The target is flagellar protein FliL from Pirellulaceae.

Target sequence: MLLIGVTSGCGTPHVQAEKDAKDMPDALVPVEVDLGKFDCTIPNPKTNSTILVDFHAFIKLPRYKSYELEPILKSHENRFRHDIVMRIRKFNRTALNEPDLTQLREALKASIDELLPENKIEMIGFYSFQFVEE

Starting nanobody binder, numbered sequentially along the chain: QVQLQESGGGLVQAGGSLRLSCAASGSISSNNPKGWYRQAPGKEREFVAAIVFEGLKDYADSVKGRFTISRDNAKNTVYLQMNSLKPEDTAVYYCAVWDLLSLSSAYWGQGTQVTVSS

Co-folded model of the target and the binder:
Amino acid sequence: MLLIGVTSGCGTPHVQAEKDAKDMPDALVPVEVDLGKFDCTIPNPKTNSTILVDFHAFIKLPRYKSYELEPILKSHENRFRHDIVMRIRKFNRTALNEPDLTQLREALKASIDELLPENKIEMIGFYSFQFVEE
Amino acid sequence: QVQLQESGGGLVQAGGSLRLSCAASGSISSNNPKGWYRQAPGKEREFVAAIVFEGLKDYADSVKGRFTISRDNAKNTVYLQMNSLKPEDTAVYYCAVWDLLSLSSAYWGQGTQVTVSS
Repeated sequence: MLLIGVTSGCGTPHVQAEKDAKDMPDALVPVEVDLGKFDCTIPNPKTNSTILVDFHAFIKLPRYKSYELEPILKSHENRFRHDIVMRIRKFNRTALNEPDLTQLREALKASIDELLPENKIEMIGFYSFQFVEE
Repeated sequence: QVQLQESGGGLVQAGGSLRLSCAASGSISSNNPKGWYRQAPGKEREFVAAIVFEGLKDYADSVKGRFTISRDNAKNTVYLQMNSLKPEDTAVYYCAVWDLLSLSSAYWGQGTQVTVSS
């Protein structure tokens, strides 16, 4: 079912509605681009312990942007993965235990933005995420 | 807030032409993708055409070769040139502008009636 969308404004009403992905032009259809699987170790100096983090992430963006991002990720894979690991190693348990994973999403987004500087549209998602402190 | 003003609809004989315009104003970039949908009475709204940027346009199969989408960034306006019109093109035509910050959101105009007589 398709809802007619209008963004409401003071004195100029617009009906805002969610769009079914099937009713979008192909170039704008949201697609998921696999960012890869990561397993990282983070020292926890307060408890003299180690946090083990394991996740599989993706980014959701319009299809036409996926055609730009996928080749760049392939050609810069080592740099991208290194940048993510270096950002994550600064995390603590509180950041990883936060339900929305705000800091992790921001780190992934920052690394993607370096590859596609004009890309302001992204949603970071996870196929899996877990951590443990040992 | 975003305002969309459609114009250019009307009554035309089969084989004729019309040009639809949609001027966007408010807090929306001229670079946002824009497009057109249509809805005939008793039918679901269907995609007609979109322009993501000048080099990337998309059309429904039913209108390819007859309809042309274009835009004027200085006026923040999208156009739909409709040639070789057929009675099955009769519908209310809606302007749509996609918010690239939210992939599931679009702004919609009020619609303009296009009626193609046999």

However plausible they look, all structures and binding effects here were computed, not measured.

Trial 1 made the binder substitutions Asp58Leu in CDR2 and Leu100Met in CDR3, and predicted engagement of the target waned. Asp58 had grazed target Pro25 and Asp26, while Leu100 had rested against target Ile121. The variant could not be placed reliably, so its contacts offered no explanation, and the starting design remained the current lead.

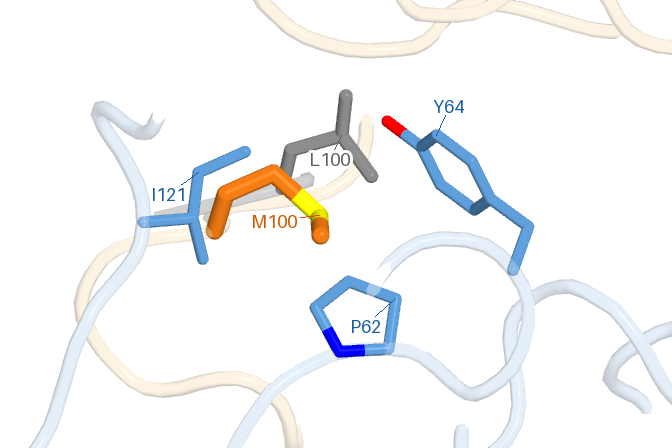
Leu100Met near target Pro62, Tyr64 and Ile121, with the old side chain gray, the new one orange and target residues blue. Dashes in these pictures mark polar contacts in a single prediction; the description keeps to bonds found in a majority of the models.

In trial 2, Pro33Tyr in CDR1 with Leu103Trp in CDR3 was predicted to harm binding. Pro33 had touched target Leu28, and Leu103 had nestled among target Pro30, Lys60, Leu61, Pro62 and Ile121. No dependable pose emerged, though the larger rings may have crowded these sites.

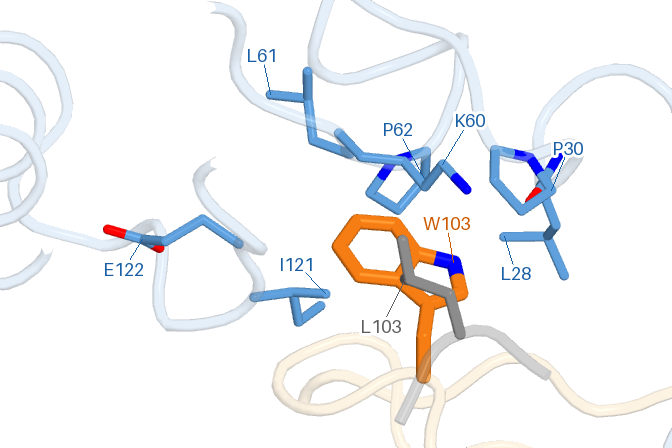
Leu103Trp laid onto the earlier pose, near target Pro30, Lys60, Leu61 and Pro62.

Trial 3 spanned all three CDRs with Pro33Leu, Phe53Val and Leu100Phe, which weakened predicted binding. The original residues had met target Leu28, Tyr64 and Ile121, respectively. All the replacements were hydrophobic too, but the pose was uncertain and the cause unresolved.

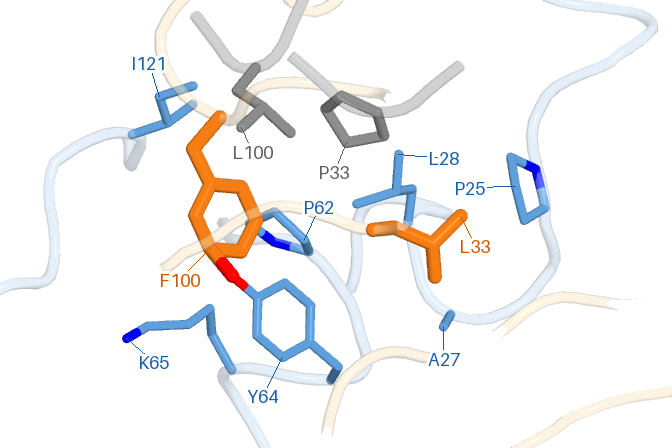
Leu100Phe and Pro33Leu near target Leu28, Pro62, Tyr64 and Ile121.

Trial 4 combined Trp98Met, Leu101Gly and Leu103Tyr in CDR3, and computed affinity fell below the current lead's. Trp98 had covered target Pro25 and Leu28, while Leu101 had only skimmed target Lys120 and Ile121. No trustworthy pose resulted; disturbing the hydrophobic contacts of both Trp98 and Leu103 may have been costly.

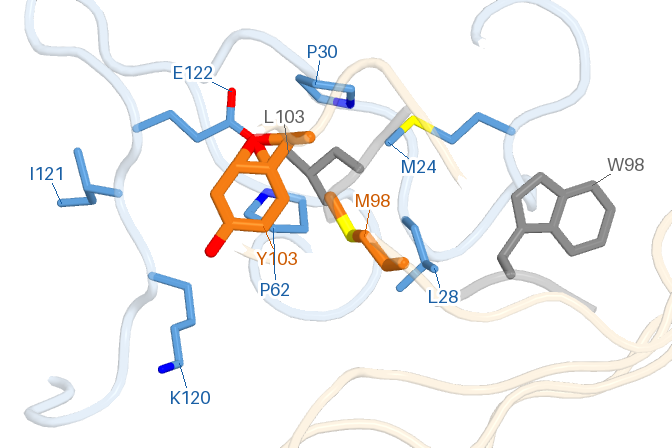
Leu103Tyr and Trp98Met near target Met24, Leu28, Pro30 and Pro62.

With Phe53Tyr and Leu103Val in trial 5, predicted engagement stayed about the same. In a shifted pose, Tyr53 lost the contact with target Tyr64, and the shorter Val103 kept target Pro30, Leu61 and Pro62 but not Lys60 or Ile121. These contacts were apparently dispensable here, but the current lead stood.

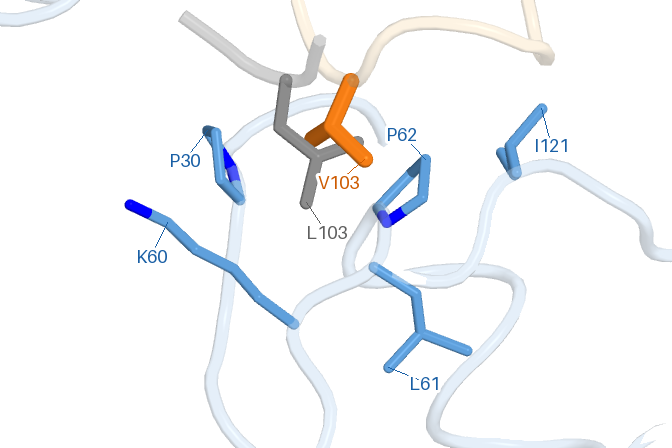
Leu103Val near target Pro30, Lys60, Leu61, Pro62 and Ile121.

In trial 6, Phe53Thr, Asp58Gln and Leu101Ser were together predicted to benefit binding. Thr53 still met target Tyr64, and Ser101 remained peripheral. Gln58 formed a hydrogen bond to the backbone of target Ala27; its longer, neutral amide could donate a bond where aspartate could not, and plausibly sat more comfortably beside target Asp26. The pose also shifted, bringing binder Val2 and Leu4 against target Val15, so no single change could claim the gain. This variant became the current lead.

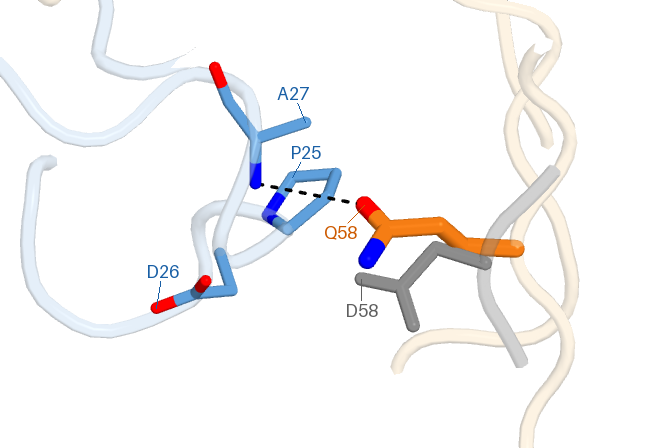
Asp58Gln beside target Pro25, Asp26 and Ala27.

Trial 7's CDR3 pair, Leu103Arg and Ser104Thr, left predicted binding much as it was. Arg103 abandoned the patch around target Pro62 as the pose moved. Thr104 traded a backbone bond with target Asp20 for contact with target Met24 and a hydrogen bond to target Glu122, while binder Arg45 formed a salt bridge with target Asp23. Gains perhaps offset losses, and the pair was not kept.

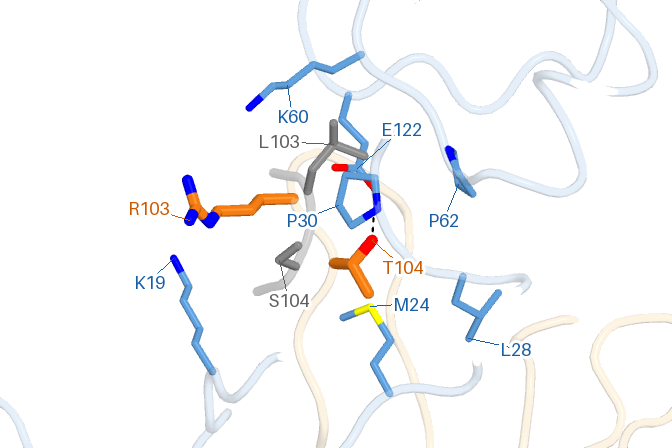
Leu103Arg and Ser104Thr near target Lys19, Met24, Pro62 and Glu122.

Trial 8 introduced Trp98Phe and Ser105Phe in CDR3, and computed affinity rose above the current lead's. In a shifted pose, Phe98 kept target Leu28 and exchanged Pro25 for Met24 and Pro62. Ser105 had scarcely reached the target, whereas Phe105 lay against its Pro25 and Leu28. The two rings probably buried this nonpolar surface more fully, outweighing binder Val2's lost contacts. Both were carried forward.

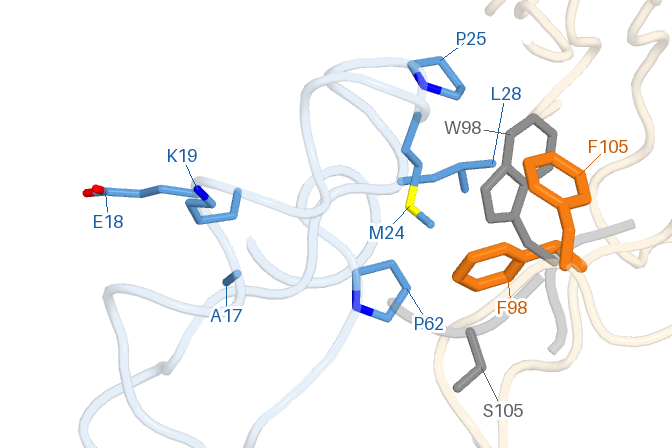
Trp98Phe and Ser105Phe near target Met24, Pro25, Leu28 and Pro62.

With Asn31Ile, Asn32Asp and Val52Ile in trial 9, predicted engagement persisted essentially unchanged. In CDR1, Ile31 stayed clear of the target and Asp32 just reached its Lys120. In CDR2, Ile52 met target Ala27, Leu28 and Tyr64, as valine had. Little was added at the interface, and the current lead stayed.

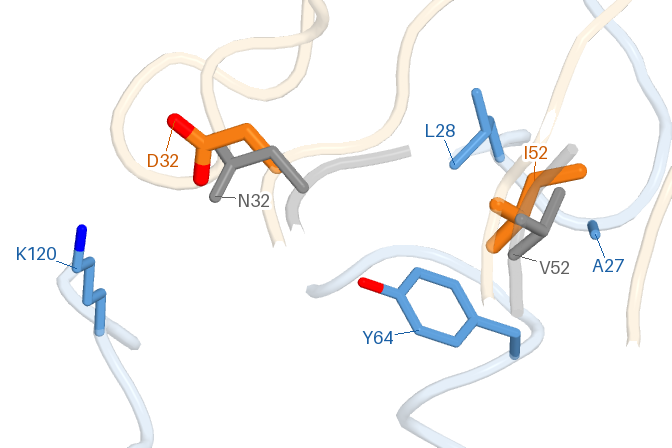
Val52Ile and Asn32Asp near target Ala27, Leu28, Tyr64 and Lys120.

In trial 10, Gln58Lys with Leu103Phe was predicted to be harmful to binding. Phe103 retained leucine's partners, but Lys58 touched only target Pro25, losing glutamine's hydrogen bonds to the backbone of target Asp26 and Ala27. Binder Leu56 also left target Ala27. The missing bonds were the likelier cause, although neither substitution was tested alone.

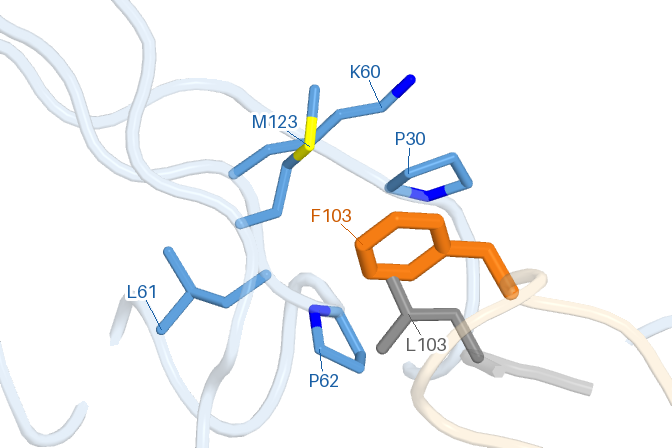
Leu103Phe near target Pro30, Lys60, Leu61, Pro62 and Met123.

Trial 11 altered each CDR, through Pro33Gly, Val52Thr and Phe98Trp, and greatly weakened predicted binding. All three original residues had touched target Leu28. The variant had no reliable pose, but removing a side chain, adding a hydroxyl and enlarging a ring could together have spoiled the hydrophobic fit there.

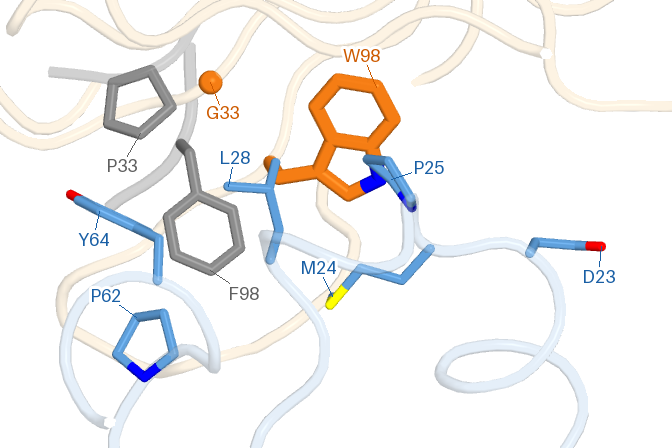
Phe98Trp and Pro33Gly near target Met24, Leu28, Pro62 and Tyr64.

Trial 12 carried Val52Trp, Gln58Arg and Phe98Ile, and computed affinity dropped far below the current lead's. The binder's position was uncertain. Tryptophan may have been too large for valine's place among target Ala27, Leu28 and Tyr64, and the variant also gave up the amide at 58 and the ring at 98.

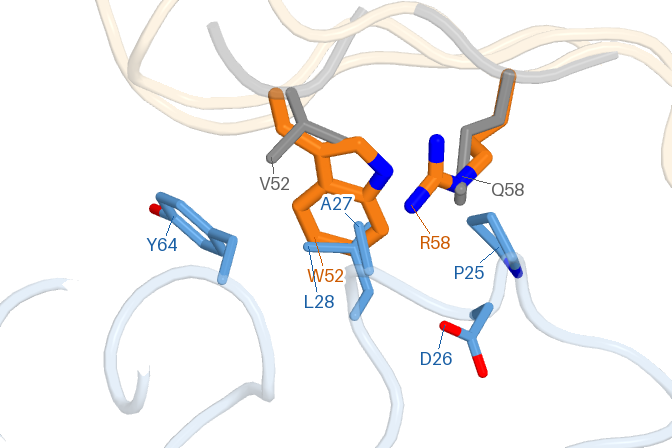
Val52Trp and Gln58Arg laid onto the earlier pose, near target Asp26, Ala27, Leu28 and Tyr64.

With Leu56Gln, Leu103Asp and Ser104Gly in trial 13, predicted engagement waned sharply. Leu56 in CDR2 had leaned on target Ala27 and Tyr64, Leu103 had occupied the patch around target Pro62, and Ser104 had merely brushed target Met24. No credible pose was found; making both leucines polar plausibly removed too much hydrophobic contact.

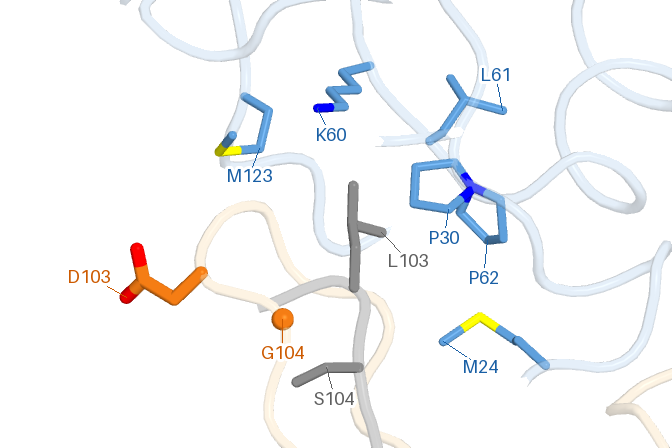
Leu103Asp and Ser104Gly laid onto the earlier pose, near target Met24, Pro30 and Pro62.

In trial 14, Gln58Arg with Ser101His was predicted to be very harmful to binding. The binder adopted a different pose, in which His101 lost serine's faint contact with the target. Arg58 formed a salt bridge with target Asp23 but lacked the backbone bonds to target Asp26 and Ala27. The new charge pair apparently could not replace the earlier arrangement.

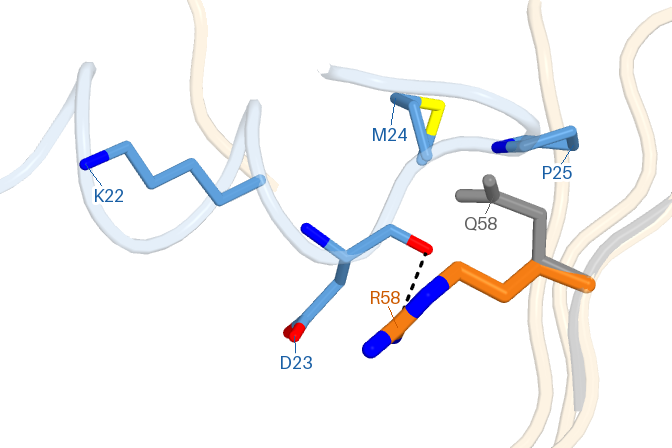
Gln58Arg near target Asp23, Met24 and Pro25, with the old binder laid onto the new pose.

Trial 15 changed CDR2 and CDR3 with Leu56Lys, Leu103Arg and Ser104Gly, greatly weakening predicted binding. Charges replaced the leucines facing target Tyr64 and Pro62, and the pose was unresolved. Since Arg103 had been tolerated in trial 7, the cause may have lain with Lys56, the flexible Gly104 or the changed surroundings.

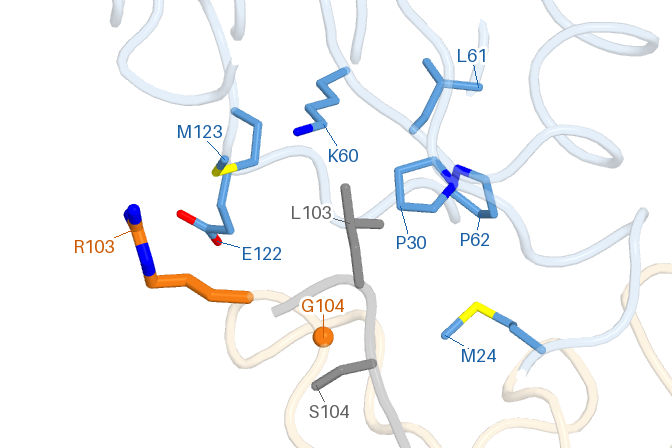
Leu103Arg and Ser104Gly laid onto the earlier pose, near target Met24, Lys60 and Pro62.

Trial 16 combined Asn32Asp, Val52Ile and Leu100Phe, and computed affinity increased over the current lead's. Leu100 had touched only target Pro62, whereas the broader Phe100 also reached target Tyr64 and Lys120. Asp32 formed a salt bridge with that lysine, and Ile52 kept valine's contacts. Comparison with trial 9 suggested that Phe100 mattered, though trial 3 showed it was no guarantee in other company. All three were carried forward.

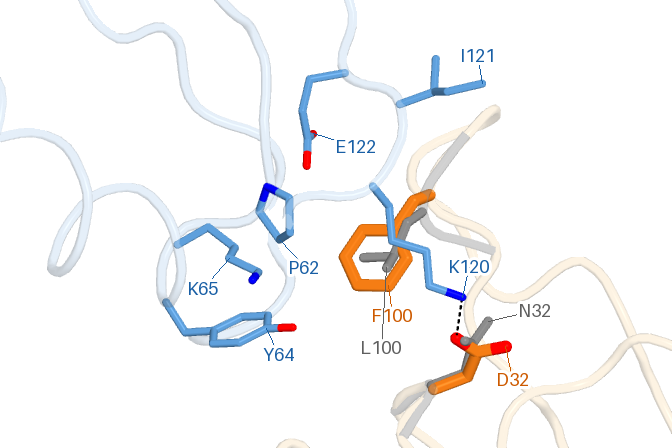
Leu100Phe and Asn32Asp near target Pro62, Tyr64 and Lys120, with the old binder laid onto the new pose.

With Ile28Val and Asn31Ile in CDR1 and Lys57Thr in CDR2, predicted engagement in trial 17 held roughly level. None of these positions touched the target consistently, before or after, which probably explained the indifference. The current lead was retained.

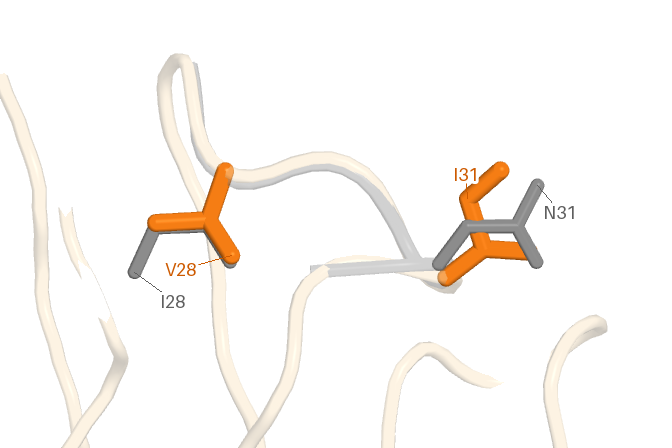
Asn31Ile and Ile28Val, with the old binder laid onto the new pose and no target residue close enough to draw.

In trial 18, Thr53Pro with Phe105Tyr was predicted to harm binding. Pro53 still met target Tyr64, but binder Ile52 lost target Ala27 and binder Leu56 lost target Tyr64. Tyr105 kept target Met24 and Leu28 while losing Pro25. Proline may have distorted CDR2, or the added hydroxyl may have suited the nonpolar surface poorly.

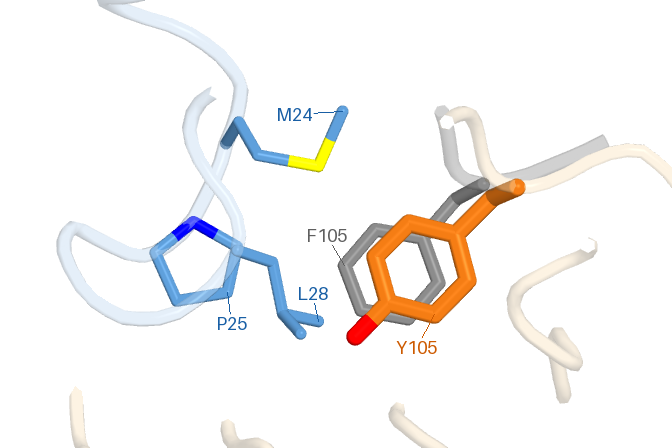
Phe105Tyr near target Met24, Pro25 and Leu28.

The best design overall came from trial 16 and carried Asn32Asp, Val52Ile, Phe53Thr, Asp58Gln, Trp98Phe, Leu100Phe, Leu101Ser and Ser105Phe. It was predicted to bind far better than the starting design, with moderate confidence in the modelled interface.

Final sequence: QVQLQESGGGLVQAGGSLRLSCAASGSISSNDPKGWYRQAPGKEREFVAAIITEGLKQYADSVKGRFTISRDNAKNTVYLQMNSLKPEDTAVYYCAVFDFSSLSFAYWGQGTQVTVSS

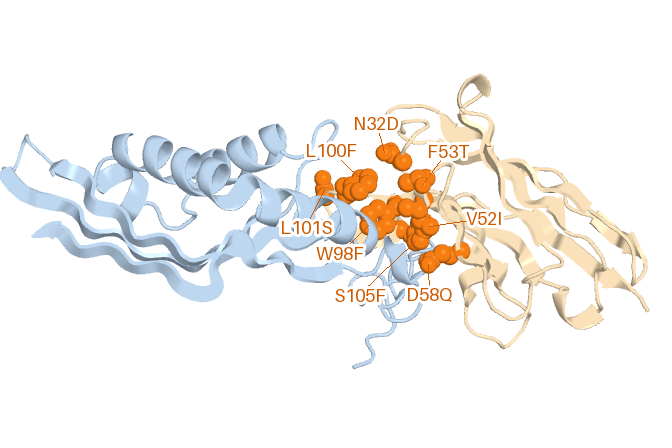
The whole final complex, with the target pale blue, the binder pale orange and side chains that differ from the start as orange spheres.

Overall, the predictions favored hydrophobic cover for target Met24, Pro25, Ala27, Leu28, Pro62 and Tyr64. Binder phenylalanines at 98, 100 and 105 supplied it, with Pro33, valine or isoleucine at 52, Leu56, and Phe47 and Ala50 over target Pro25. Leucine suited position 103, although valine and arginine were each tolerated once, and threonine sufficed at 53. The favored polar contacts were Gln58 bonding to the backbone of target Asp26 and Ala27, Asp32 pairing with target Lys120, and framework Tyr37 bonding to the backbone of target Asp23.

Because substitutions always came in groups, the warnings were tentative. The predictions disfavored variants that replaced Pro33, put a positive charge at 58, a polar residue at 56, tryptophan or threonine at 52, or an aromatic ring at 103.